Nanobody mutations against flavodoxin

A tyrosine projects from a helix of the target, a flavodoxin from Pseudomonadota, among leucines, phenylalanines and acidic residues. The binder is a nanobody directed at this site. All structures and outcomes here come from computer prediction, and real binding may differ.

Target sequence: MARIGIFFGTDTGKTRKVAMQIKKMFDDDLVAKPVNVTRADVEDFMSYDFLILGTPTMGDGLLPGLGADCATENWEEFLPGLRDRDFSGKTIAIFGLGDQVTYPLDFVNAIFYLHEFFETRGARLVGRWPTAGYSFEDSLAVDGGEFLGLALDLDNQANLTEERLNGWLKSISADFGLPL

Starting nanobody: QVQLQESGGGLVQAGGSLRLSCAASGGSKRPYGMAWFRQAPGKAREFAAGIFQNDVFIDYEDSVKGRFTISRDNAKNTMYLQMNSLKPEDTAVYYCAATSDPRGIGSRDPNSYAYWGKGTQVTVSS

The predicted pose of the binder on its target:
Amino acid sequence: MARIGIFFGTDTGKTRKVAMQIKKMFDDDLVAKPVNVTRADVEDFMSYDFLILGTPTMGDGLLPGLGADCATENWEEFLPGLRDRDFSGKTIAIFGLGDQVTYPLDFVNAIFYLHEFFETRGARLVGRWPTAGYSFEDSLAVDGGEFLGLALDLDNQANLTEERLNGWLKSISADFGLPL
Amino acid sequence: QVQLQESGGGLVQAGGSLRLSCAASGGSKRPYGMAWFRQAPGKAREFAAGIFQNDVFIDYEDSVKGRFTISRDNAKNTMYLQMNSLKPEDTAVYYCAATSDPRGIGSRDPNSYAYWGKGTQVTVSS
Repeated sequence: MARIGIFFGTDTGKTRKVAMQIKKMFDDDLVAKPVNVTRADVEDFMSYDFLILGTPTMGDGLLPGLGADCATENWEEFLPGLRDRDFSGKTIAIFGLGDQVTYPLDFVNAIFYLHEFFETRGARLVGRWPTAGYSFEDSLAVDGGEFLGLALDLDNQANLTEERLNGWLKSISADFGLPL
Repeated sequence: QVQLQESGGGLVQAGGSLRLSCAASGGSKRPYGMAWFRQAPGKAREFAAGIFQNDVFIDYEDSVKGRFTISRDNAKNTMYLQMNSLKPEDTAVYYCAATSDPRGIGSRDPNSYAYWGKGTQVTVSS
């Protein structure tokens, strides 16, 4: 029914807030209601040709999940159900939340792990984002001087979130068919 | 300090199967990744299979893909390697290895692994 699916993992609710902010910008027939991966269905996930994925990065630079001390299952537990699926013909853009001051060496590393998971399964990854304006020291999510997805820091740069999100959505608008 | 103990090695005829186990203990939490390396006589230690961040990422060396299956039982903190359709070329000492560093996730480089078992011998007769 909707063209675009939004799936997110969240620990403190901040990633959910961003996912809902994206959804509010678009009609229900274009963008589906965001789904928390804790309750996601694999066949529903696979039903979309266009996906926006959201994730926090846990303290050691990990995907969220029980192994990263989350209270409930998350991306870590959902992704194995997708391990043998083919993502050829699917377009994916990723946003990730991190704290570049507290974890300057692992800023938004979860973007890298999602990116690699889907890229190795044939997905077309779009929505790279410049590193200008950030103060982290190192990140696995940086390739060729750009983040592999949108990096957001709601802990230290919350005032920049709206402009970064709007710029990013505009940057992927042609790929996703967004009316921006 | 993570301690690793392999078991399940032995002598088997070509075409046969073995299941290796690696029990992990002594750490404050589960390792971020575990892998099997193997070392044939006169050769360098080489990556065989790895399982990382629970079982989100699983990697196999090309020569074992389709014949070996790596798995993990988190309740027992134990990694397994099911080895089917064994060939004489699979003869080696098999080592369990673990990384405590998330940057070692997905690595085939032995230097990315901080913890090693003593190894278990697998011998495949023709």

Numbering runs sequentially along each chain, not by an antibody scheme. Mutations are always in the binder. Each mutant is compared with the parent sequence, the best design so far.

1. Q: Could Gln53 to Phe with Val56 to Tyr weaken the interaction? A: Yes, a large loss is predicted. In the parent's CDR2, Gln53 touches the target's Leu62, Leu63 and Glu76 and hydrogen-bonds to the Leu63 backbone, while Val56 nestles against the target's Glu76, Leu79, Pro80 and Phe117. The mutant has no reliable pose, perhaps because the rings crowd this surface.

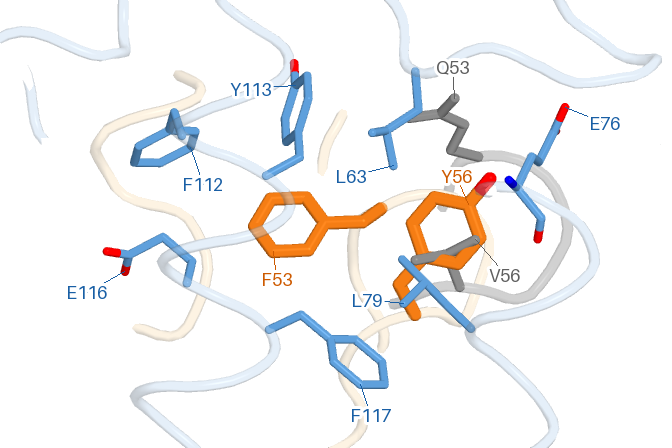
Gln53 to Phe and Val56 to Tyr near target Leu63, Glu76 and Phe117, with old side chains gray, new ones orange and target residues blue. Here and below, any dashes link polar atoms that lie close in one sampled model; the text follows the consensus of the predictions, so the two can differ.

2. Q: How does Gln53 to Trp change binding? A: It is expected to erode binding severely. No convincing complex forms in the model. Tryptophan is probably too bulky for glutamine's place beside the target's Leu62 and Leu63.

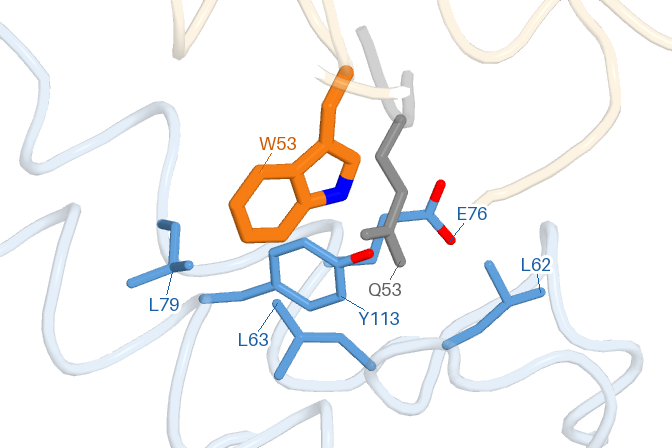
Gln53 to Trp near target Leu62, Leu63 and Glu76.

3. Q: Does Pro102 to Lys with Arg103 to Lys make the binder stick better? A: No, predicted binding is far worse. In CDR3, Pro102 rests on the target's Asp60 and Leu62 and makes a backbone hydrogen bond to its Tyr113; Arg103 forms salt bridges with the target's Asp106 and Asp138. The mutant's placement is uncertain, so positive charge alone seems insufficient.

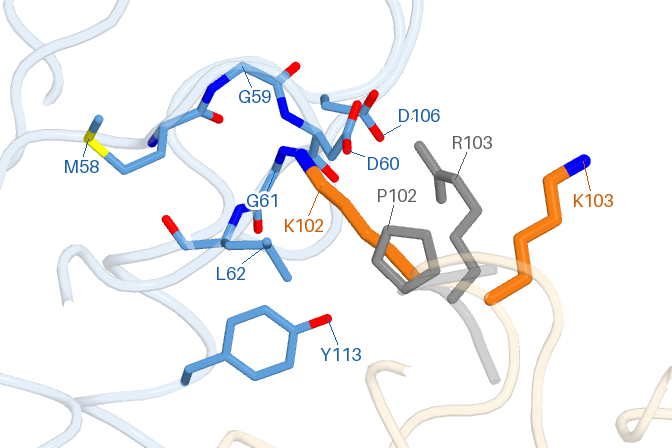
Pro102 to Lys and Arg103 to Lys, laid onto the parent's pose, near target Asp60, Asp106 and Tyr113.

4. Q: What verdict does Gly104 to Ala earn? A: Neutral; modelled binding is about flat. Neither residue keeps steady contact with the target, and CDR3 apparently accommodates the methyl group. The parent stays.

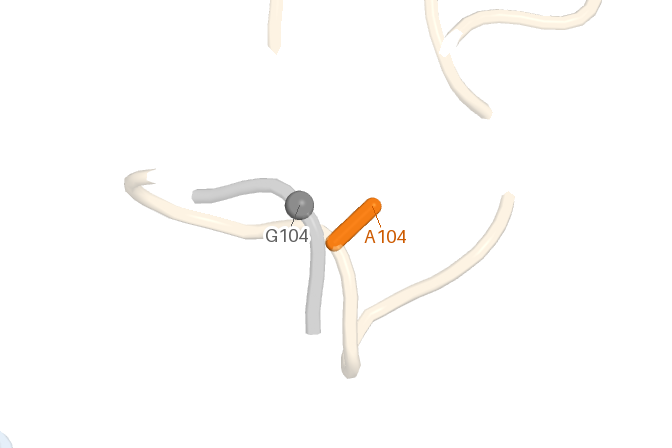
Gly104 to Ala, with no target residue close enough to draw.

5. Q: What is the expected affinity change for Tyr32 to Arg with Asp55 to Gly? A: A large predicted decrease, with no dependable pose. Tyr32, in CDR1, hydrogen-bonds to the target's Asp60 and lies against its Leu62. Asp55 touches the target's Pro80, and its backbone hydrogen-bonds to the target's Arg83. Losing the ring or loosening CDR2 could be responsible.

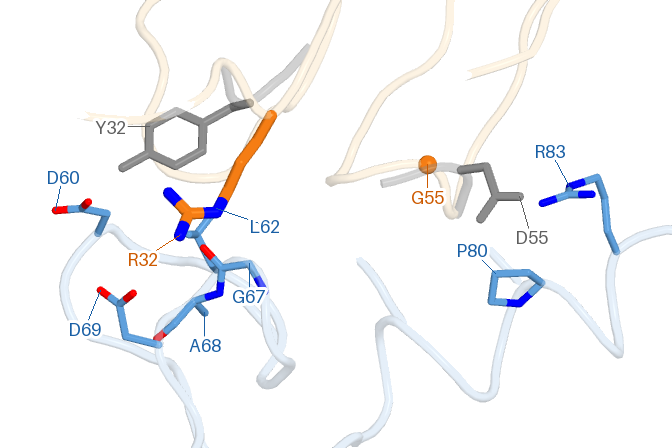
Tyr32 to Arg and Asp55 to Gly, laid onto the parent's pose, near target Asp60, Leu62 and Arg83.

6. Q: Does Pro102 to Met give the target a stronger partner? A: No, a much weaker one in the prediction, which cannot place it with confidence. Methionine is also hydrophobic, but proline's compact ring probably holds CDR3 in shape against the target's Asp60, Leu62 and Tyr113.

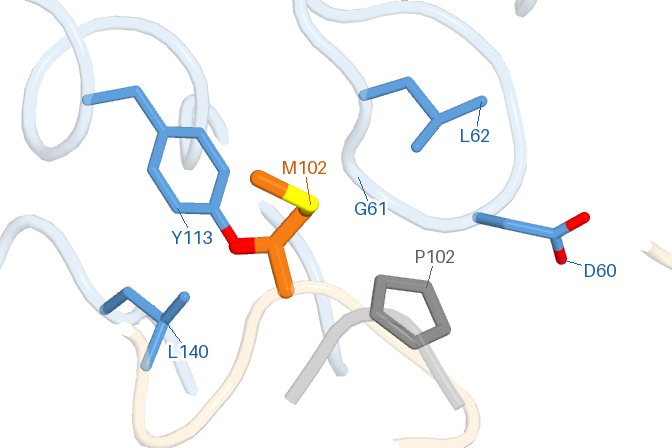
Pro102 to Met near target Asp60, Leu62 and Tyr113.

7. Q: Could Gly106 to Leu with Ser112 to Asp weaken the interaction? A: Unlikely; it is predicted to strengthen it. Neither CDR3 position steadily touches the target, before or after. However, the binder's Phe52 now meets the target's Tyr113, and its Ile105 reaches the target's Phe112, suggesting an indirect effect on loop shape. Both mutations enter the parent sequence.

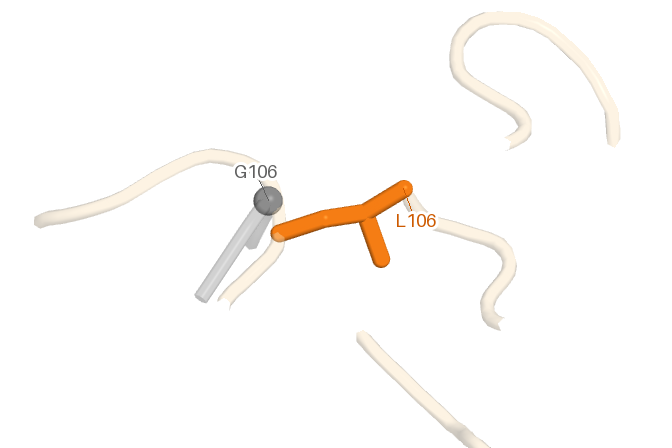
Gly106 to Leu, with no target residue close enough to draw.

8. Q: How does Tyr32 to Phe with Gln53 to Leu change binding? A: It leaves computed binding about as is. Both positions trade hydrogen bonds for contact with the target's Tyr113, and Leu53 still touches the target's Leu63. The binder's Phe57 gains the target's Glu116, but its Phe52 and Pro102 lose their contact and hydrogen bond, respectively, with Tyr113. Gains and losses seem to cancel, and the parent stays.

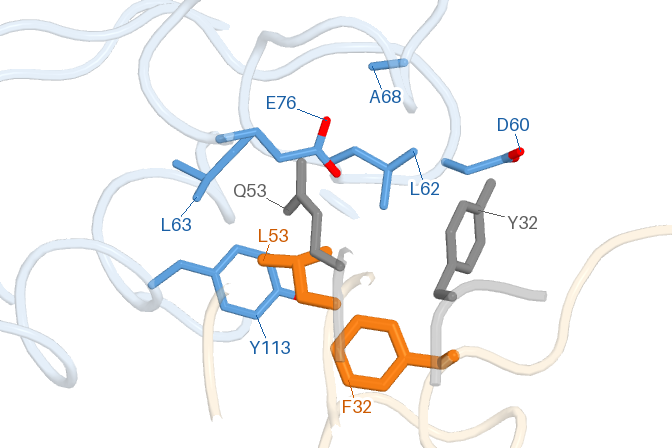
Tyr32 to Phe and Gln53 to Leu near target Asp60, Leu63 and Tyr113.

9. Q: Does Phe52 to Pro make the binder stick better? A: No, it makes predicted binding much worse, leaving no trustworthy pose. Proline removes a ring that lies against the target's Tyr113 and may also distort the start of CDR2.

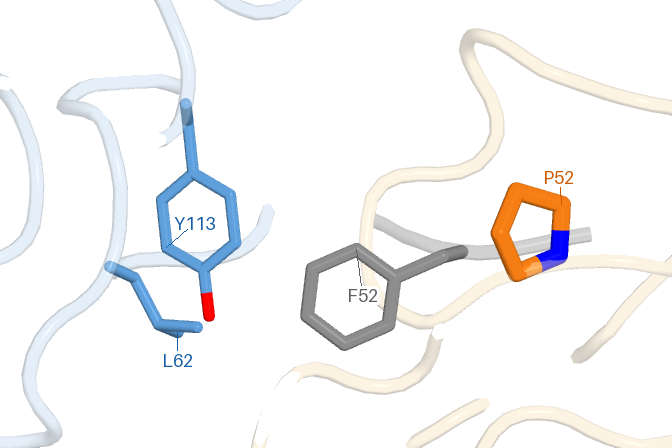
Phe52 to Pro near target Leu62 and Tyr113.

10. Q: What verdict does Phe57 to Asp with Ile105 to Thr earn? A: Unfavourable; expected binding falls steeply. Phe57 covers the target's Tyr113 and Phe117, and Ile105 its Phe112, Tyr113 and Glu116. The mutant finds no settled position, plausibly because small polar groups suit this aromatic patch poorly.

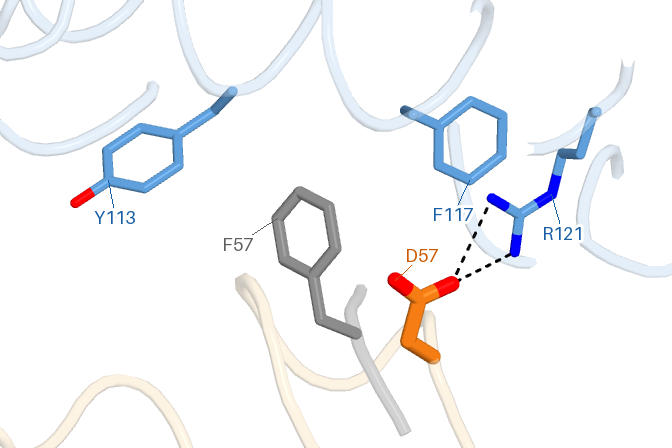
Phe57 to Asp near target Tyr113, Phe117 and Arg121.

11. Q: What is the expected affinity change for Asn54 to Gly? A: A predicted increase. Asn54 hydrogen-bonds to the target's Glu76, and glycine does so through its backbone. The binder's Lys29 also gains a salt bridge with the target's Asp69. Glycine may let the CDR2 turn settle with less strain, and it joins the parent sequence.

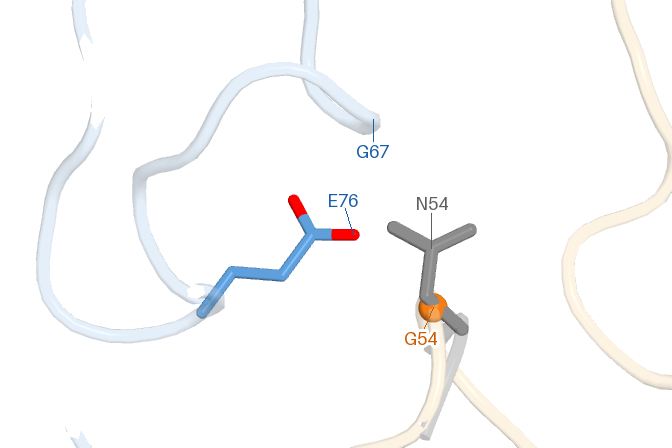
Asn54 to Gly near target Gly67 and Glu76.

12. Q: Does Gly54 to Tyr with Val56 to Tyr give the target a stronger partner? A: No, a far weaker one is predicted. Tyr54 gives up the backbone bond to the target's Glu76, though it reaches the target's Leu63 and Tyr113. Tyr56 keeps the target's Leu79 and Phe117 but loses Glu76. The binder shifts, and its Tyr32 loses the hydrogen bond to the target's Asp60 and contact with its Leu62. New CDR1 salt bridges apparently cannot compensate.

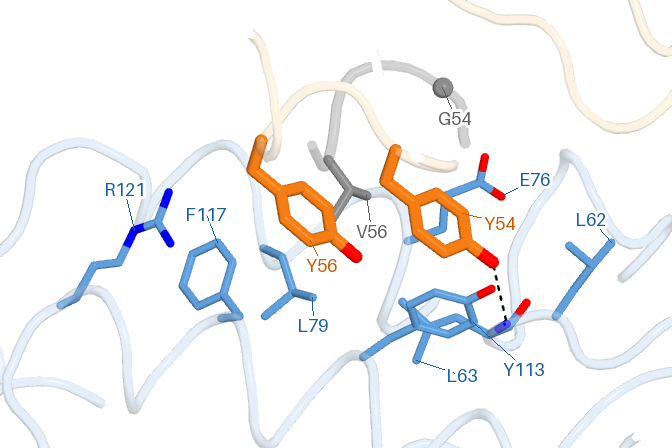
Gly54 to Tyr and Val56 to Tyr near target Leu63, Glu76, Leu79 and Phe117.

13. Q: Could combining Tyr32 to Phe, Phe52 to Pro and Gly54 to Asp weaken the interaction? A: Yes, it likely weakens it greatly, and no credible pose emerges. Phe52 to Pro, already damaging alone, removes contact with the target's Leu62 and Tyr113. Asp54 may also repel the target's Glu76, while Phe32 lacks the hydroxyl that bonds to its Asp60.

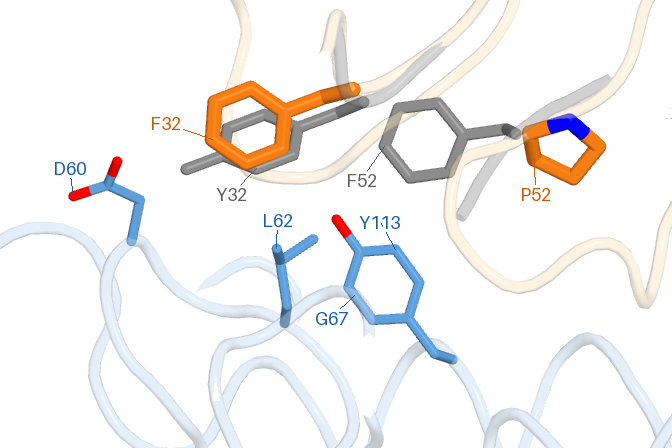
Tyr32 to Phe and Phe52 to Pro, laid onto the parent's pose, near target Asp60, Leu62 and Tyr113.

14. Q: How does Val56 to Met with Ile58 to Lys change binding? A: It sharply erodes modelled binding. Met56 keeps the target's Leu79 and gains its Leu63, but loses its Glu76 and Phe117. Ile58 rests against the target's Arg83, where lysine brings a probably repulsive positive charge. The binder's Arg103 also loses its salt bridge with the target's Asp106.

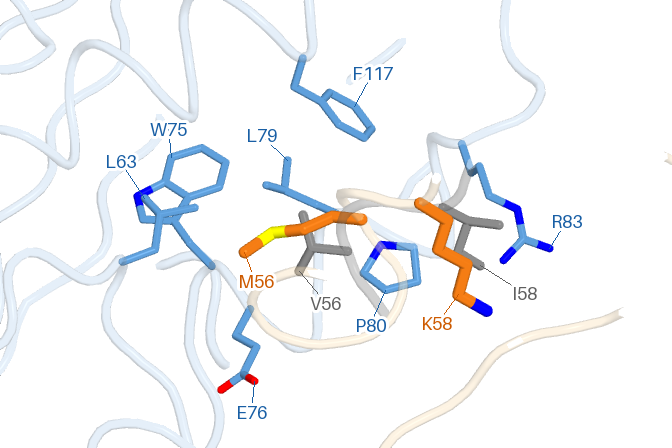
Val56 to Met and Ile58 to Lys near target Leu79, Arg83 and Phe117.

15. Q: Does combining Tyr32 to Phe, Gln53 to Leu and Ile105 to Leu make the binder stick better? A: Yes, predicted binding improves. All three new side chains touch the target's Tyr113; Phe32 also meets its Leu62, Leu53 its Leu63, and Leu105 its Phe112. This hydrophobic cluster seems to outweigh lost hydrogen bonds at binder positions 32, 53 and 54. The first two mutations were neutral in mutant 8, but that parent lacked Gly54, so Leu105 cannot take sole credit. All three are carried forward.

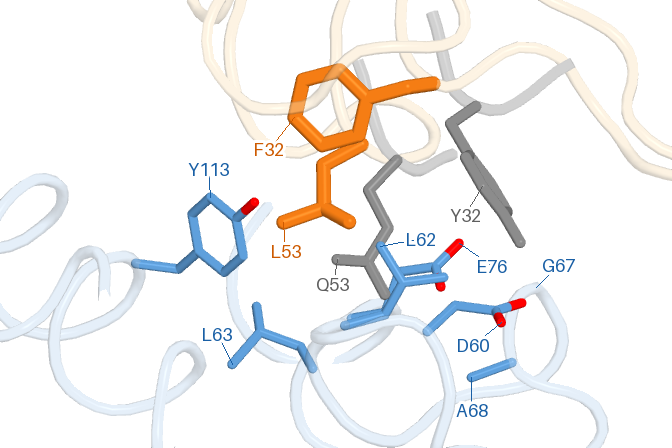
Tyr32 to Phe and Gln53 to Leu near target Leu62, Leu63 and Tyr113.

16. Q: What verdict does Phe57 to Pro earn? A: Unfavourable; predicted binding drops heavily and the pose becomes unreliable. Phe57 spans the target's Tyr113, Glu116 and Phe117. Proline probably cannot cover that surface and may bend the backbone too.

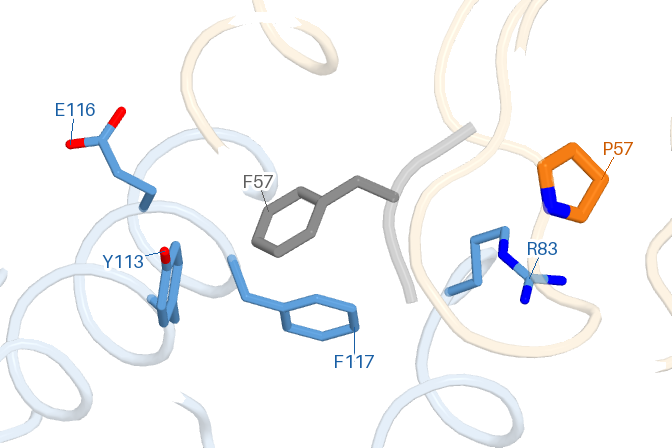
Phe57 to Pro, laid onto the parent's pose, near target Tyr113, Glu116 and Phe117.

17. Q: What is the expected affinity change for Arg30 to Pro? A: A predicted decrease. Arg30, in CDR1, forms a salt bridge with the target's Glu76, whereas proline makes no lasting contact. The lost charge pair is the likeliest cause.

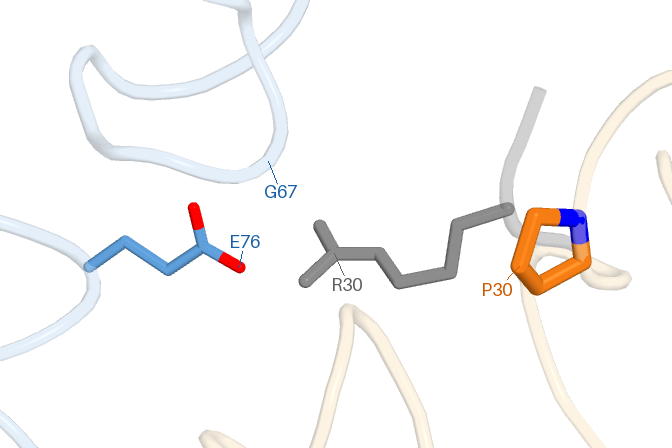
Arg30 to Pro near target Gly67 and Glu76.

18. Q: Does combining Leu53 to Phe, Asp55 to Tyr and Pro102 to Leu give the target a stronger partner? A: No, a much weaker one is expected, with no well-defined complex. Phe53 may crowd the target's Leu63 and Tyr113, and Tyr55 forfeits a salt bridge with its Arg83. Pro102 only grazes the target's Tyr113 and Leu140, but may still shape CDR3.

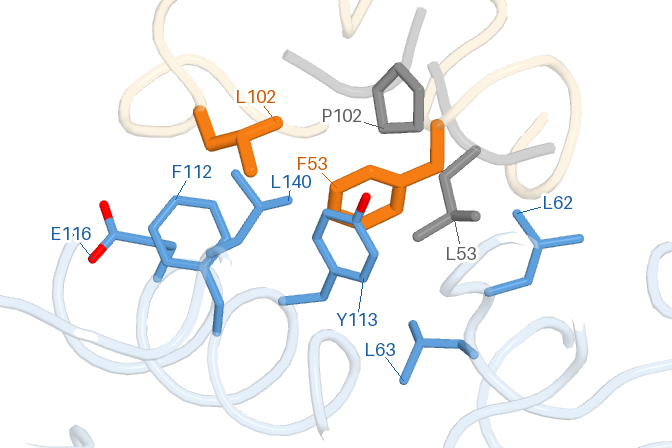
Leu53 to Phe and Pro102 to Leu near target Leu63, Tyr113 and Leu140.

The best design is mutant 15, predicted to bind far better than the start, with a confidently modelled interface. It carries Phe32, Leu53, Gly54, Leu105, Leu106 and Asp112.

Final nanobody: QVQLQESGGGLVQAGGSLRLSCAASGGSKRPFGMAWFRQAPGKAREFAAGIFLGDVFIDYEDSVKGRFTISRDNAKNTMYLQMNSLKPEDTAVYYCAATSDPRGLLSRDPNDYAYWGKGTQVTVSS

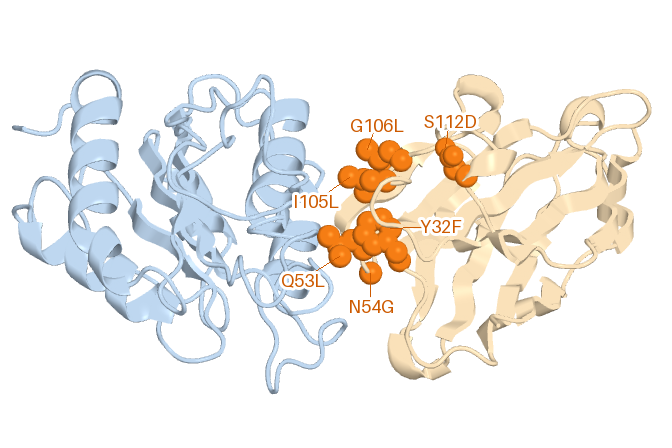
The final complex, with the target pale blue, the binder pale orange and side chains that differ from the start as orange spheres.

The predictions favor hydrophobic side chains around the target's Tyr113 and its neighbours Leu62, Leu63, Phe112 and Phe117, supplied by the binder's Phe32, Leu53, Val56, Phe57 and Leu105. Complementary charges surround them: the binder's Lys29, Arg30, Asp55 and Arg103 pair with the target's Asp60, Glu76, Arg83 and Asp138, respectively. Loop shape also appears to matter, favoring the binder's Gly54, Pro102, and Leu106 together with Asp112.

The predictions argue against tryptophan at binder position 53, proline at 30, 52 or 57, and methionine at 102. Less certainly, since they appear only in combinations, they discourage other rings at 53, 54 or 56, polar residues on the aromatic patch, and positive charge beside the target's Arg83.